# Antibody Fv design against a Bacteroidota MmcQ/YjbR family DNA-binding protein

The surface covered by the Fv on this MmcQ/YjbR family protein consisted of helices and adjoining loops, with a hydrophobic patch bordered by acidic side chains.

Target sequence: MITTETFRKLALSFPGTMEAPHFDRAAFKVINKRIFATMHEASSMVNIKLSPADQPVYCSFDDAAVYPVPNKWGQQGWTTFELKKIPEALALDALNTAYNDVFKKK

Starting Fv: VH: QVQLVQSGAEVKKPGASVKVSCKASGYTSDLDEMHWVRQAPGQGLEWMGRILLETGSTKYAPRLQDRVTMTRDTSTSTVYMELSSLRSEDTAVYYCARTNFRPDSPWYWGQGTTVTVSS VL: DVVMTQSPLSLPVTLGQPASISCKSSQSLEDDNGKSFLNWFQQRPGQSPRRLIYEVSNRDSGVPDRFSGSGSGTDFTLKISRVEAEDVGVYYCMQLTHFPYTFGQGTRLEIK

Computed backbone of the complex, before any changes:
């Protein structure tokens, strides 16, 4: 299981990433590119932008711990991960996928 | 590669419980999951459930969920499947199978454990 | 539960001839992106199951290219282009799109 401090370190470990405030959350983005993850520190919940094709694969790990964000955000691939219920290896795997997706054309 | 070795055959009476073990050796991952699949004599395969090895989180087939419990012992790399309130229809070969959540991940199977329930 | 229906249940085939096994699901196996999580397994006599195909059409490593999978939606097919003696066994489709995961009832392939 993973702490918010560990998640922050993992998200920022990728080249050219930065953290910025986003309402009551932290946002993680590639400099001059879009946000690929957000973290609500108080609840230990994160949202990671996956492709719509990858989202069901990560949810299949444990759909009690990994599930789409509601409405069209979820339809676009935004996926909630409950940090207290997942291994660090899954968070790193998902962050790596989301980071690399930032560089893909639409 | 991963090798899975299951515990030996068991003979049980109706109403008893059985606990089958599945020990992994070789290369493993924090993202691995262990499935249990059973096969009644001359019948097809039935998925029973799975346990996530790192977290211990379980999902069980609804028709078995009141009777099945899956646990793991990370220190011995062993997973256990316990089925209670046994009936004659539970007579089957019980397989463990290890994979991860990705569709292309290989499936590694145990040798199977025969459980016979008879009065 | 999604019911997986295989046909035929028994398939005698002459050595060297093609074989085709149908698997039909009671619900679409497609996710929102058109992917179907449908596997094919082989169980040789006295052995544990072995996966042949994942995601409808992808062969696992070490699976001969005479095995191919196809289909979409609710209708799926496993084909063996030229049956060999080692292909004797029972073949199962398995869906992983919907909880709980379910298998077809199996197709017994025999050389006649």
């Amino acid at each position: 299981m993973i702490t918010t401090e560990t998640f922050r370190k993992l998200a920022l470990s990728f080249p050219g990433t930065m953290e910025a405030p986003h309402f009551d959350r932290a946002a993680f983005k590639v400099i001059n590119k879009r946000i690929f993850a957000t973290m609500h520190e108080a609840s230990s919940m994160v949202n990671i932008k996956l492709s719509p094709a990858d989202q069901p694969v990560y949810c299949s790990f444990d759909d009690a711990a990994v599930y789409p964000v509601p409405n069209k955000w979820g339809q676009q691939g935004w996926t909630t991960f409950e940090l207290k219920k997942i291994p660090e290896a899954l968070a790193l795997d998902a962050l790596n996928t989301a980071y690399n997706d930032v560089f893909k054309k639409k | 590669q991963v090798q899975l070795v299951q515990s030996g055959a068991e003979v049980k009476k109706p109403g008893a419980s059985v606990k089958v073990s599945c020990k992994a050796s070789g290369y493993t991952s924090d993202l691995d999951e262990m499935h249990w699949v059973r096969q009644a004599p001359g019948q097809g395969l039935e998925w029973m459930g799975r346990i996530l090895l790192e977290t211990g989180s379980t999902k069980y087939a609804p028709r078995l969920q009141d009777r099945v419990t899956m646990t793991r012992d990370t220190s011995t790399s062993t997973v256990y499947m316990e089925l209670s309130s046994l009936r004659s229809e539970d007579t089957a070969v019980y397989y463990c199978a290890r994979t991860n959540f990705r569709p292309d991940s290989p499936w590694y199977w145990g040798q199977g454990t025969t459980v016979t329930v008879s009065s | 539960d999604v019911v997986m229906t295989q046909s035929p249940l028994s398939l005698p085939v002459t050595l060297g001839q093609p074989a085709s096994i149908s698997c039909k699901s009671s619900q679409s196996l497609e996710d929102d992106n058109g992917k179907s999580f449908l596997n094919w397994f082989q169980q040789r006599p006295g052995q544990s199951p072995r996966r042949l195909i994942y995601e409808v059409s992808n062969r696992d490593s070490g699976v001969p290219d005479r095995f191919s999978g196809s289909g979409s939606g609710t209708d799926f097919t496993l084909k063996i282009s030229r049956v060999e003696a080692e292909d004797v066994g029972v073949y199962y489709c398995m869906q992983l799109t919907h909880f709980p995961y379910t298998f077809g009832q199996g197709t017994r392939l025999e050389i006649k």

All structures and binding effects described here came from prediction rather than measurement. Binder residues carry H: (heavy chain) or L: (light chain), target residues have no prefix, and numbering is sequential along each chain. Each variant was made from the parent sequence, meaning the best design at that point.

## The heavy-chain loops around Phe61 and Asp93

H:Leu52Phe, in CDR-H2, made the modelled interaction much weaker. The leucine had rested against Phe61 and Asp62, and the variant could not be placed reliably. An aromatic ring may have been too bulky for that space.

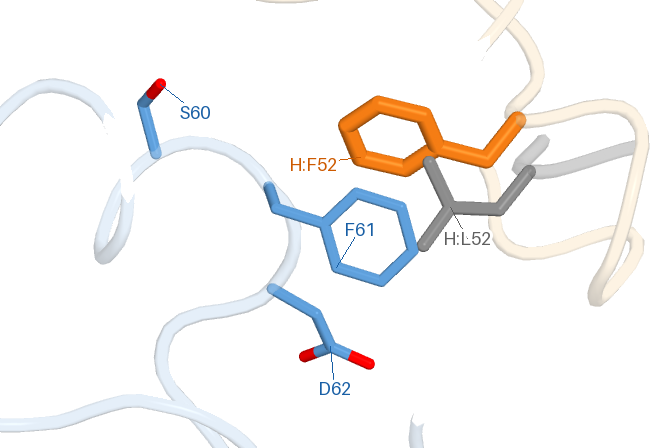
H:Leu52Phe beside Ser60, Phe61 and Asp62, with the old side chain gray, the new one orange and target residues blue. Here and below, any dashes link polar atoms that lie close in one sampled model; the text follows the consensus of the predictions, so the two can differ.

Pairing H:Arg50Ala with H:Phe101Leu also weakened the predicted interaction sharply. H:Arg50 had hydrogen-bonded to the Phe61 backbone, while H:Phe101 in CDR-H3 lay against Val57, Tyr58, Phe61 and Leu90. No dependable complex emerged, and either smaller side chain could have been responsible.

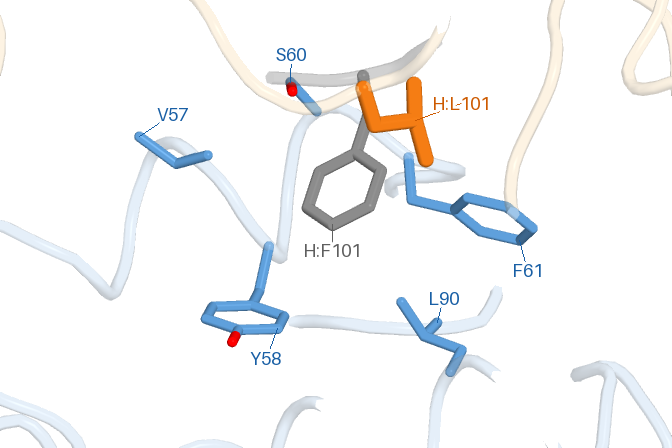
H:Phe101Leu overlaid on the parent pose, among Val57, Tyr58, Phe61 and Leu90.

With H:Arg102Asn alone, the modelled interaction became far weaker. This CDR-H3 arginine had formed a hydrogen bond to Tyr58 and a salt bridge with Asp93. The variant's pose was uncertain, but short, neutral asparagine presumably lacked the reach and charge to replace it.

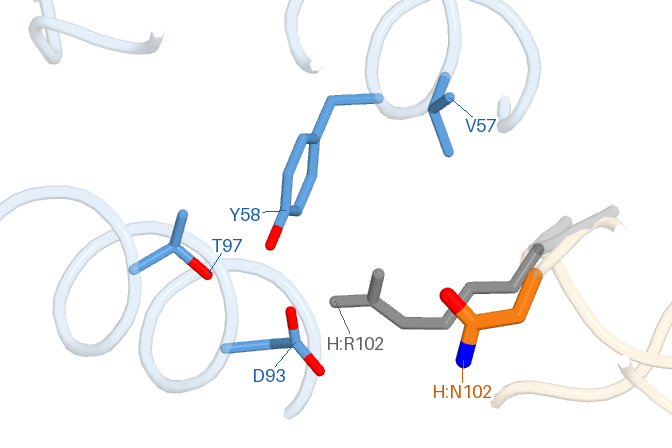
H:Arg102Asn overlaid on the parent pose, near Tyr58 and Asp93.

## The Pro87 edge and the CDR3 loops

H:Thr55Ile with L:Phe99His left the modelled interaction about as strong as before. In CDR-H2, threonine had only grazed Met1, Lys85 and Pro87, whereas isoleucine settled against Ile86 and Pro87 without evident benefit. Neither residue at L:99, in CDR-L3, held a steady contact. The pair was not kept.

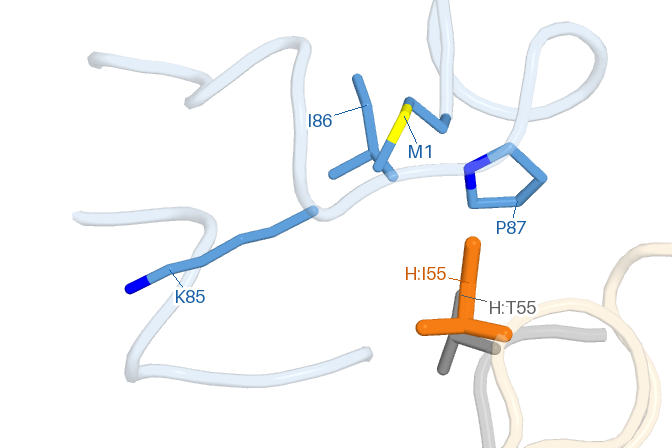
H:Thr55Ile with Met1, Lys85, Ile86 and Pro87.

A much weaker predicted interaction followed from H:Leu52Ile, H:Thr55Tyr, H:Arg102Thr and H:Pro103Leu together. The variant, which had no reliable pose, lacked both the arginine that paired with Asp93 and the proline that lay on Val57. Losing the arginine was a plausible cause, though the other swaps may have contributed.

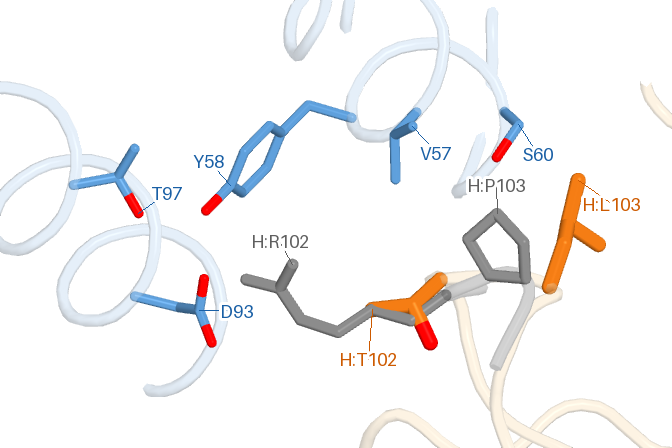
H:Arg102Thr and H:Pro103Leu overlaid on the parent pose, near Val57, Tyr58 and Asp93.

H:Asn100Ser plus L:Glu30Leu made no appreciable difference to the modelled interaction. These CDR-H3 and CDR-L1 positions had no lasting contact with the target before or after, and the parent sequence stayed unchanged.

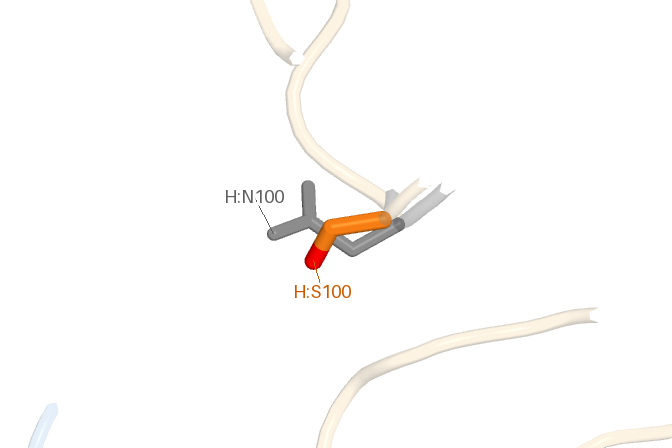
H:Asn100Ser, with no target residue near enough to draw.

Combining H:Leu52Tyr, H:Arg102Tyr, L:Asn33Gln and L:Phe37Ile greatly weakened the computed interaction. The heavy-chain swaps put a ring at H:52 and removed the charge facing Asp93, echoing earlier losses. In CDR-L1, L:Asn33 had hydrogen-bonded to the Pro52 backbone and L:Phe37 had brushed Val57. No trustworthy pose resulted, and the effects could not be separated.

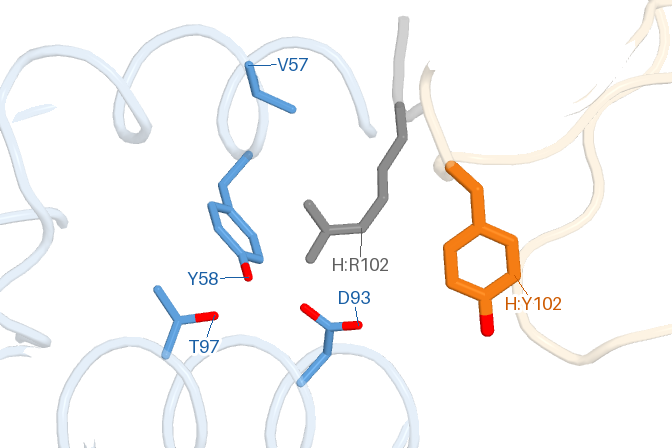
H:Arg102Tyr overlaid on the parent pose, near Tyr58 and Asp93.

## CDR-L1 and CDR-H2 along the stretch from Pro52 to Asp62

L:Phe37Trp made the modelled interaction stronger. Where phenylalanine had scarcely reached Val57, the larger indole lay against Pro56, Val57 and Ser60, probably covering more of the helix. This variant became the parent sequence.

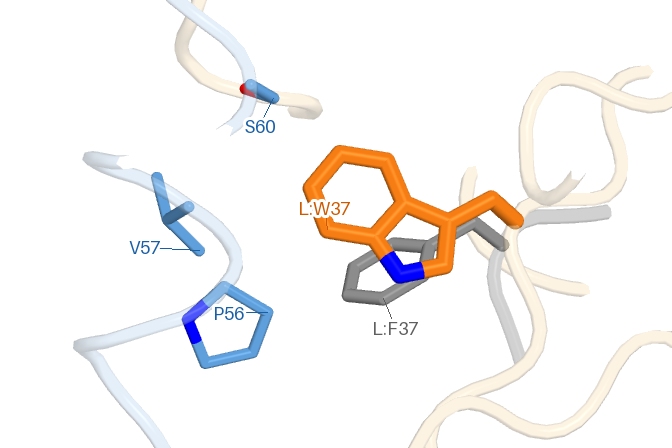
L:Phe37Trp beside Pro56, Val57 and Ser60.

After H:Leu52Ile alone, the predicted interaction was essentially unchanged. Isoleucine met Phe61 and Asp62 just as leucine had, suggesting that the site tolerated different branching more readily than a ring. The swap was not adopted from this variant.

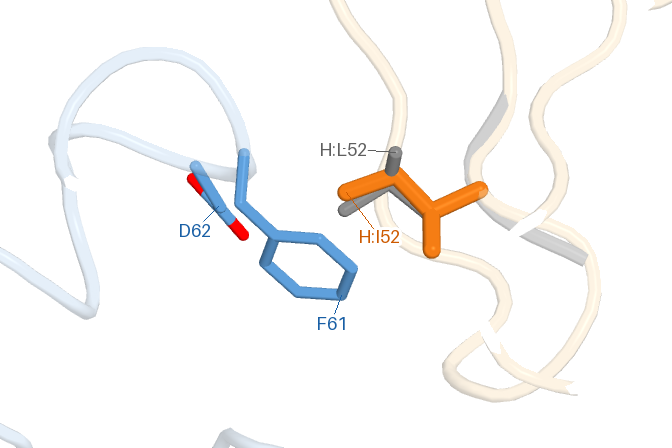
H:Leu52Ile beside Phe61 and Asp62.

L:Asn33Leu weakened the modelled interaction. Asparagine had touched Pro52 and Ala53 and hydrogen-bonded to the Pro52 backbone, which a leucine side chain cannot do. Leucine leaned on Pro56 instead, while contacts of H:Thr55 with Met1 and L:Asp31 with Pro56 disappeared. The backbone here seemed to favor a polar partner.

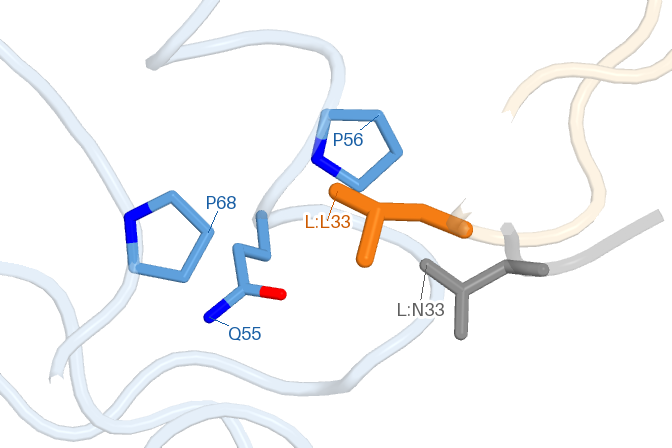
L:Asn33Leu near Gln55, Pro56 and Pro68, with the old binder overlaid on the new pose.

## CDR-H1 and CDR-H2 around Pro87 and Leu90

With H:Leu31Met and H:Thr55Tyr, the computed interaction grew much weaker. H:Leu31 in CDR-H1 had sat against Ala89 and Leu90, and H:Thr55 against Met1. Longer side chains may have crowded this edge, but the variant's placement was too uncertain to tell.

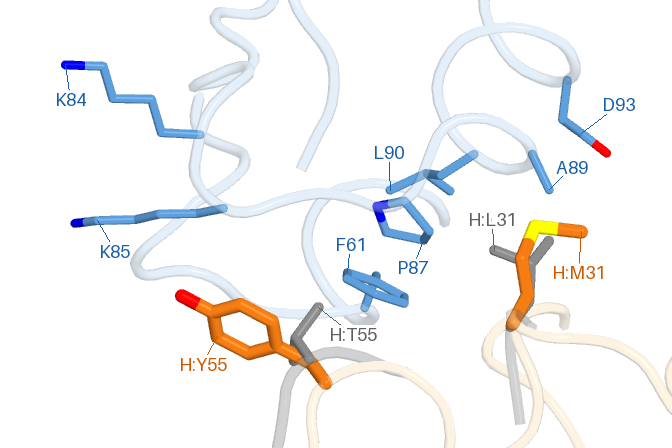
H:Leu31Met and H:Thr55Tyr near Phe61, Lys85, Pro87, Ala89 and Leu90.

H:Glu54Tyr produced a far weaker modelled interaction. Tyrosine kept the glutamate's contact with Pro87, reached Ile86 and hydrogen-bonded to the Met1 backbone, and H:Asp30 also met Pro87. However, the H:Ser57 hydrogen bond to Asp62 was lost, along with the contacts of H:Thr55 with Met1 and L:Asp31 with Pro56. Those losses may have outweighed the local gains, though they did not clearly explain so large a drop.

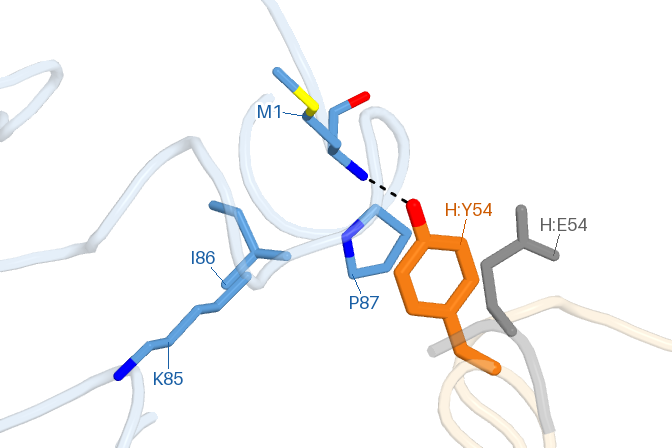
H:Glu54Tyr with Met1, Lys85, Ile86 and Pro87.

Together, H:Leu31Asp, H:Arg50Asn, H:Arg102Pro and L:Lys35Ala severely weakened the predicted interaction. They put a charge where leucine had faced Ala89 and Leu90, and removed the side chains bonded to Asp93 and the Ala53 backbone. H:Arg50 had only skimmed Phe61 and Asp62. No convincing pose was found, and no single swap could be blamed.

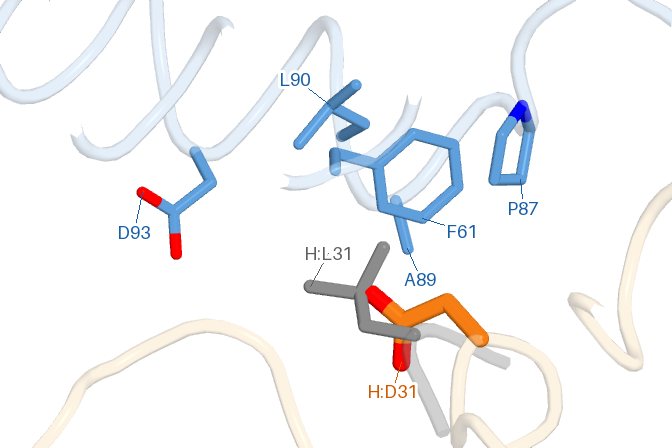
H:Leu31Asp overlaid on the parent pose, near Phe61, Ala89 and Leu90.

## The Asp62 loop and the neighboring hydrophobic patch

H:Glu33Lys with H:Ser57Arg strengthened the modelled interaction. The CDR-H1 glutamate had made no stable contact, whereas lysine hydrogen-bonded to the Ser60 backbone and lay along Phe61. At H:57, a hydrogen bond to Asp62 became a salt bridge, although the arginine also rested against the like-charged Lys85. H:Arg50 gained its own salt bridge with Asp62, while L:Asp31 eased off Pro56 and L:Trp37 off Val57. Added positive charge probably suited this acidic loop, but neither swap was tested alone. Both entered the parent sequence.

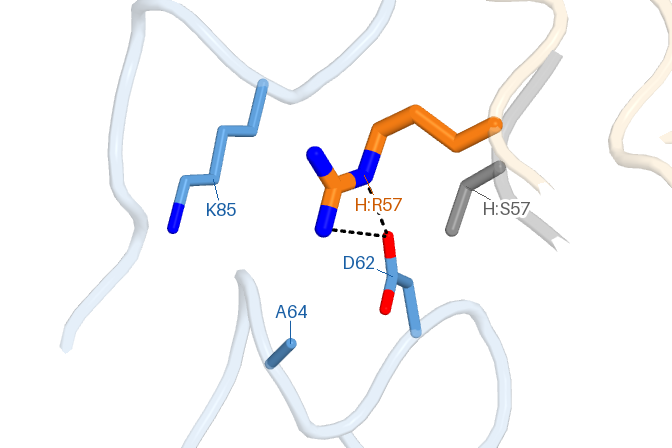
H:Ser57Arg with Asp62, Ala64 and Lys85.

The variant carrying H:Leu52Ile, H:Thr99Ala, L:Asp31Leu and L:Phe99His had a stronger predicted interaction and became the parent sequence. Contacts at the swapped positions did not explain this: H:52 still met Phe61 and Asp62, L:31 still grazed Pro56, and neither H:99 nor L:99 engaged the target steadily. Elsewhere, H:Lys33 gained a hydrogen bond to the Phe61 backbone, and L:Asn33 settled against Ala53, moving its backbone hydrogen bond there from Pro52. The benefit may have been indirect.

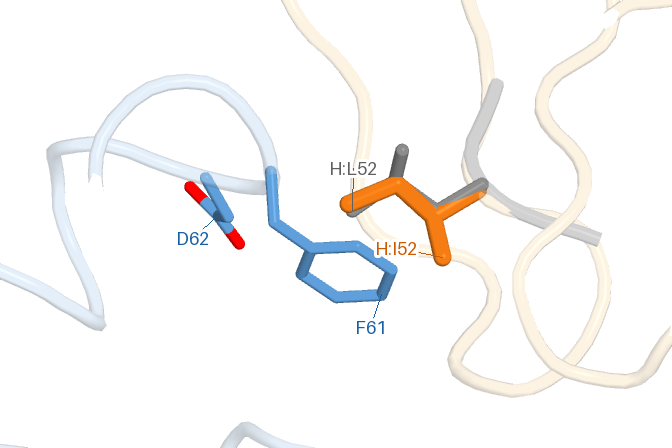
H:Leu52Ile next to Phe61 and Asp62.

When H:Asp30Tyr, H:Thr55Ser, H:Phe101Ser and L:Asn33Asp were combined, the modelled interaction became much weaker. The variant had no credible pose. Serine could hardly replace the H:Phe101 ring on the hydrophobic patch, making that swap a likely contributor. Changes at H:30 and H:55 near Pro87, and at L:33 near Ala53, could also have mattered.

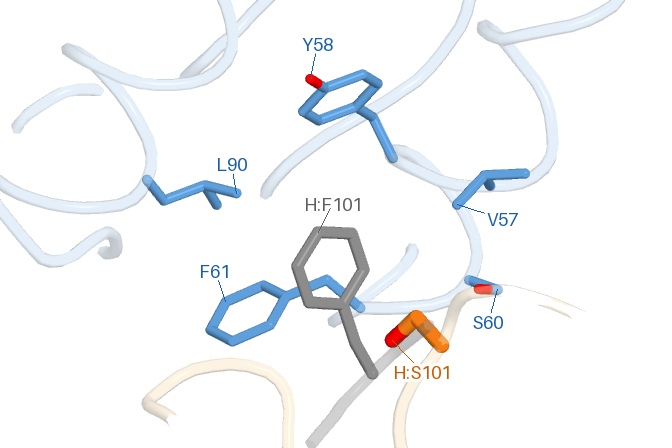
H:Phe101Ser among Val57, Tyr58, Phe61 and Leu90.

## The whole interface

The best design carried H:Glu33Lys, H:Leu52Ile, H:Ser57Arg, H:Thr99Ala, L:Asp31Leu, L:Phe37Trp and L:Phe99His. Its modelled interaction was far stronger than that of the starting Fv, and its interface was predicted with confidence.

Final Fv: VH: QVQLVQSGAEVKKPGASVKVSCKASGYTSDLDKMHWVRQAPGQGLEWMGRIILETGRTKYAPRLQDRVTMTRDTSTSTVYMELSSLRSEDTAVYYCARANFRPDSPWYWGQGTTVTVSS VL: DVVMTQSPLSLPVTLGQPASISCKSSQSLELDNGKSWLNWFQQRPGQSPRRLIYEVSNRDSGVPDRFSGSGSGTDFTLKISRVEAEDVGVYYCMQLTHHPYTFGQGTRLEIK

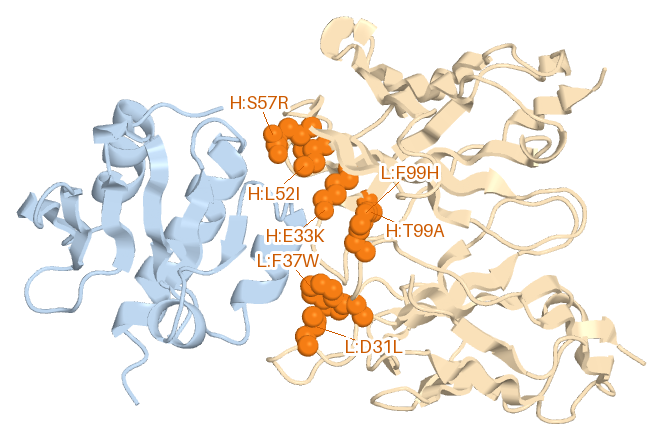
The final complex, with the target pale blue, the binder pale orange and side chains that differ from the start as orange spheres.

The predictions favored hydrophobic cover for the central patch: H:Phe101 over Val57, Tyr58, Phe61 and Leu90, flanked by H:Leu31, H:Pro103 and leucine or isoleucine at H:52. Tryptophan at L:37 extended that cover and was the only swap to help when tested alone. Around the patch, they favored positive side chains facing acids, with H:Arg102 at Asp93, H:Arg50 and H:Arg57 at Asp62, and H:Lys59 at Asp63. H:Lys33 and L:Asn33 supplied hydrogen bonds to the target backbone.

The clearest changes to avoid in these models were aromatic rings at H:52 or H:54, loss of the arginine at H:102, and a nonpolar replacement for L:Asn33. Shrinking H:Phe101 or replacing H:Leu31 also looked unfavorable, although that evidence came only from combined swaps.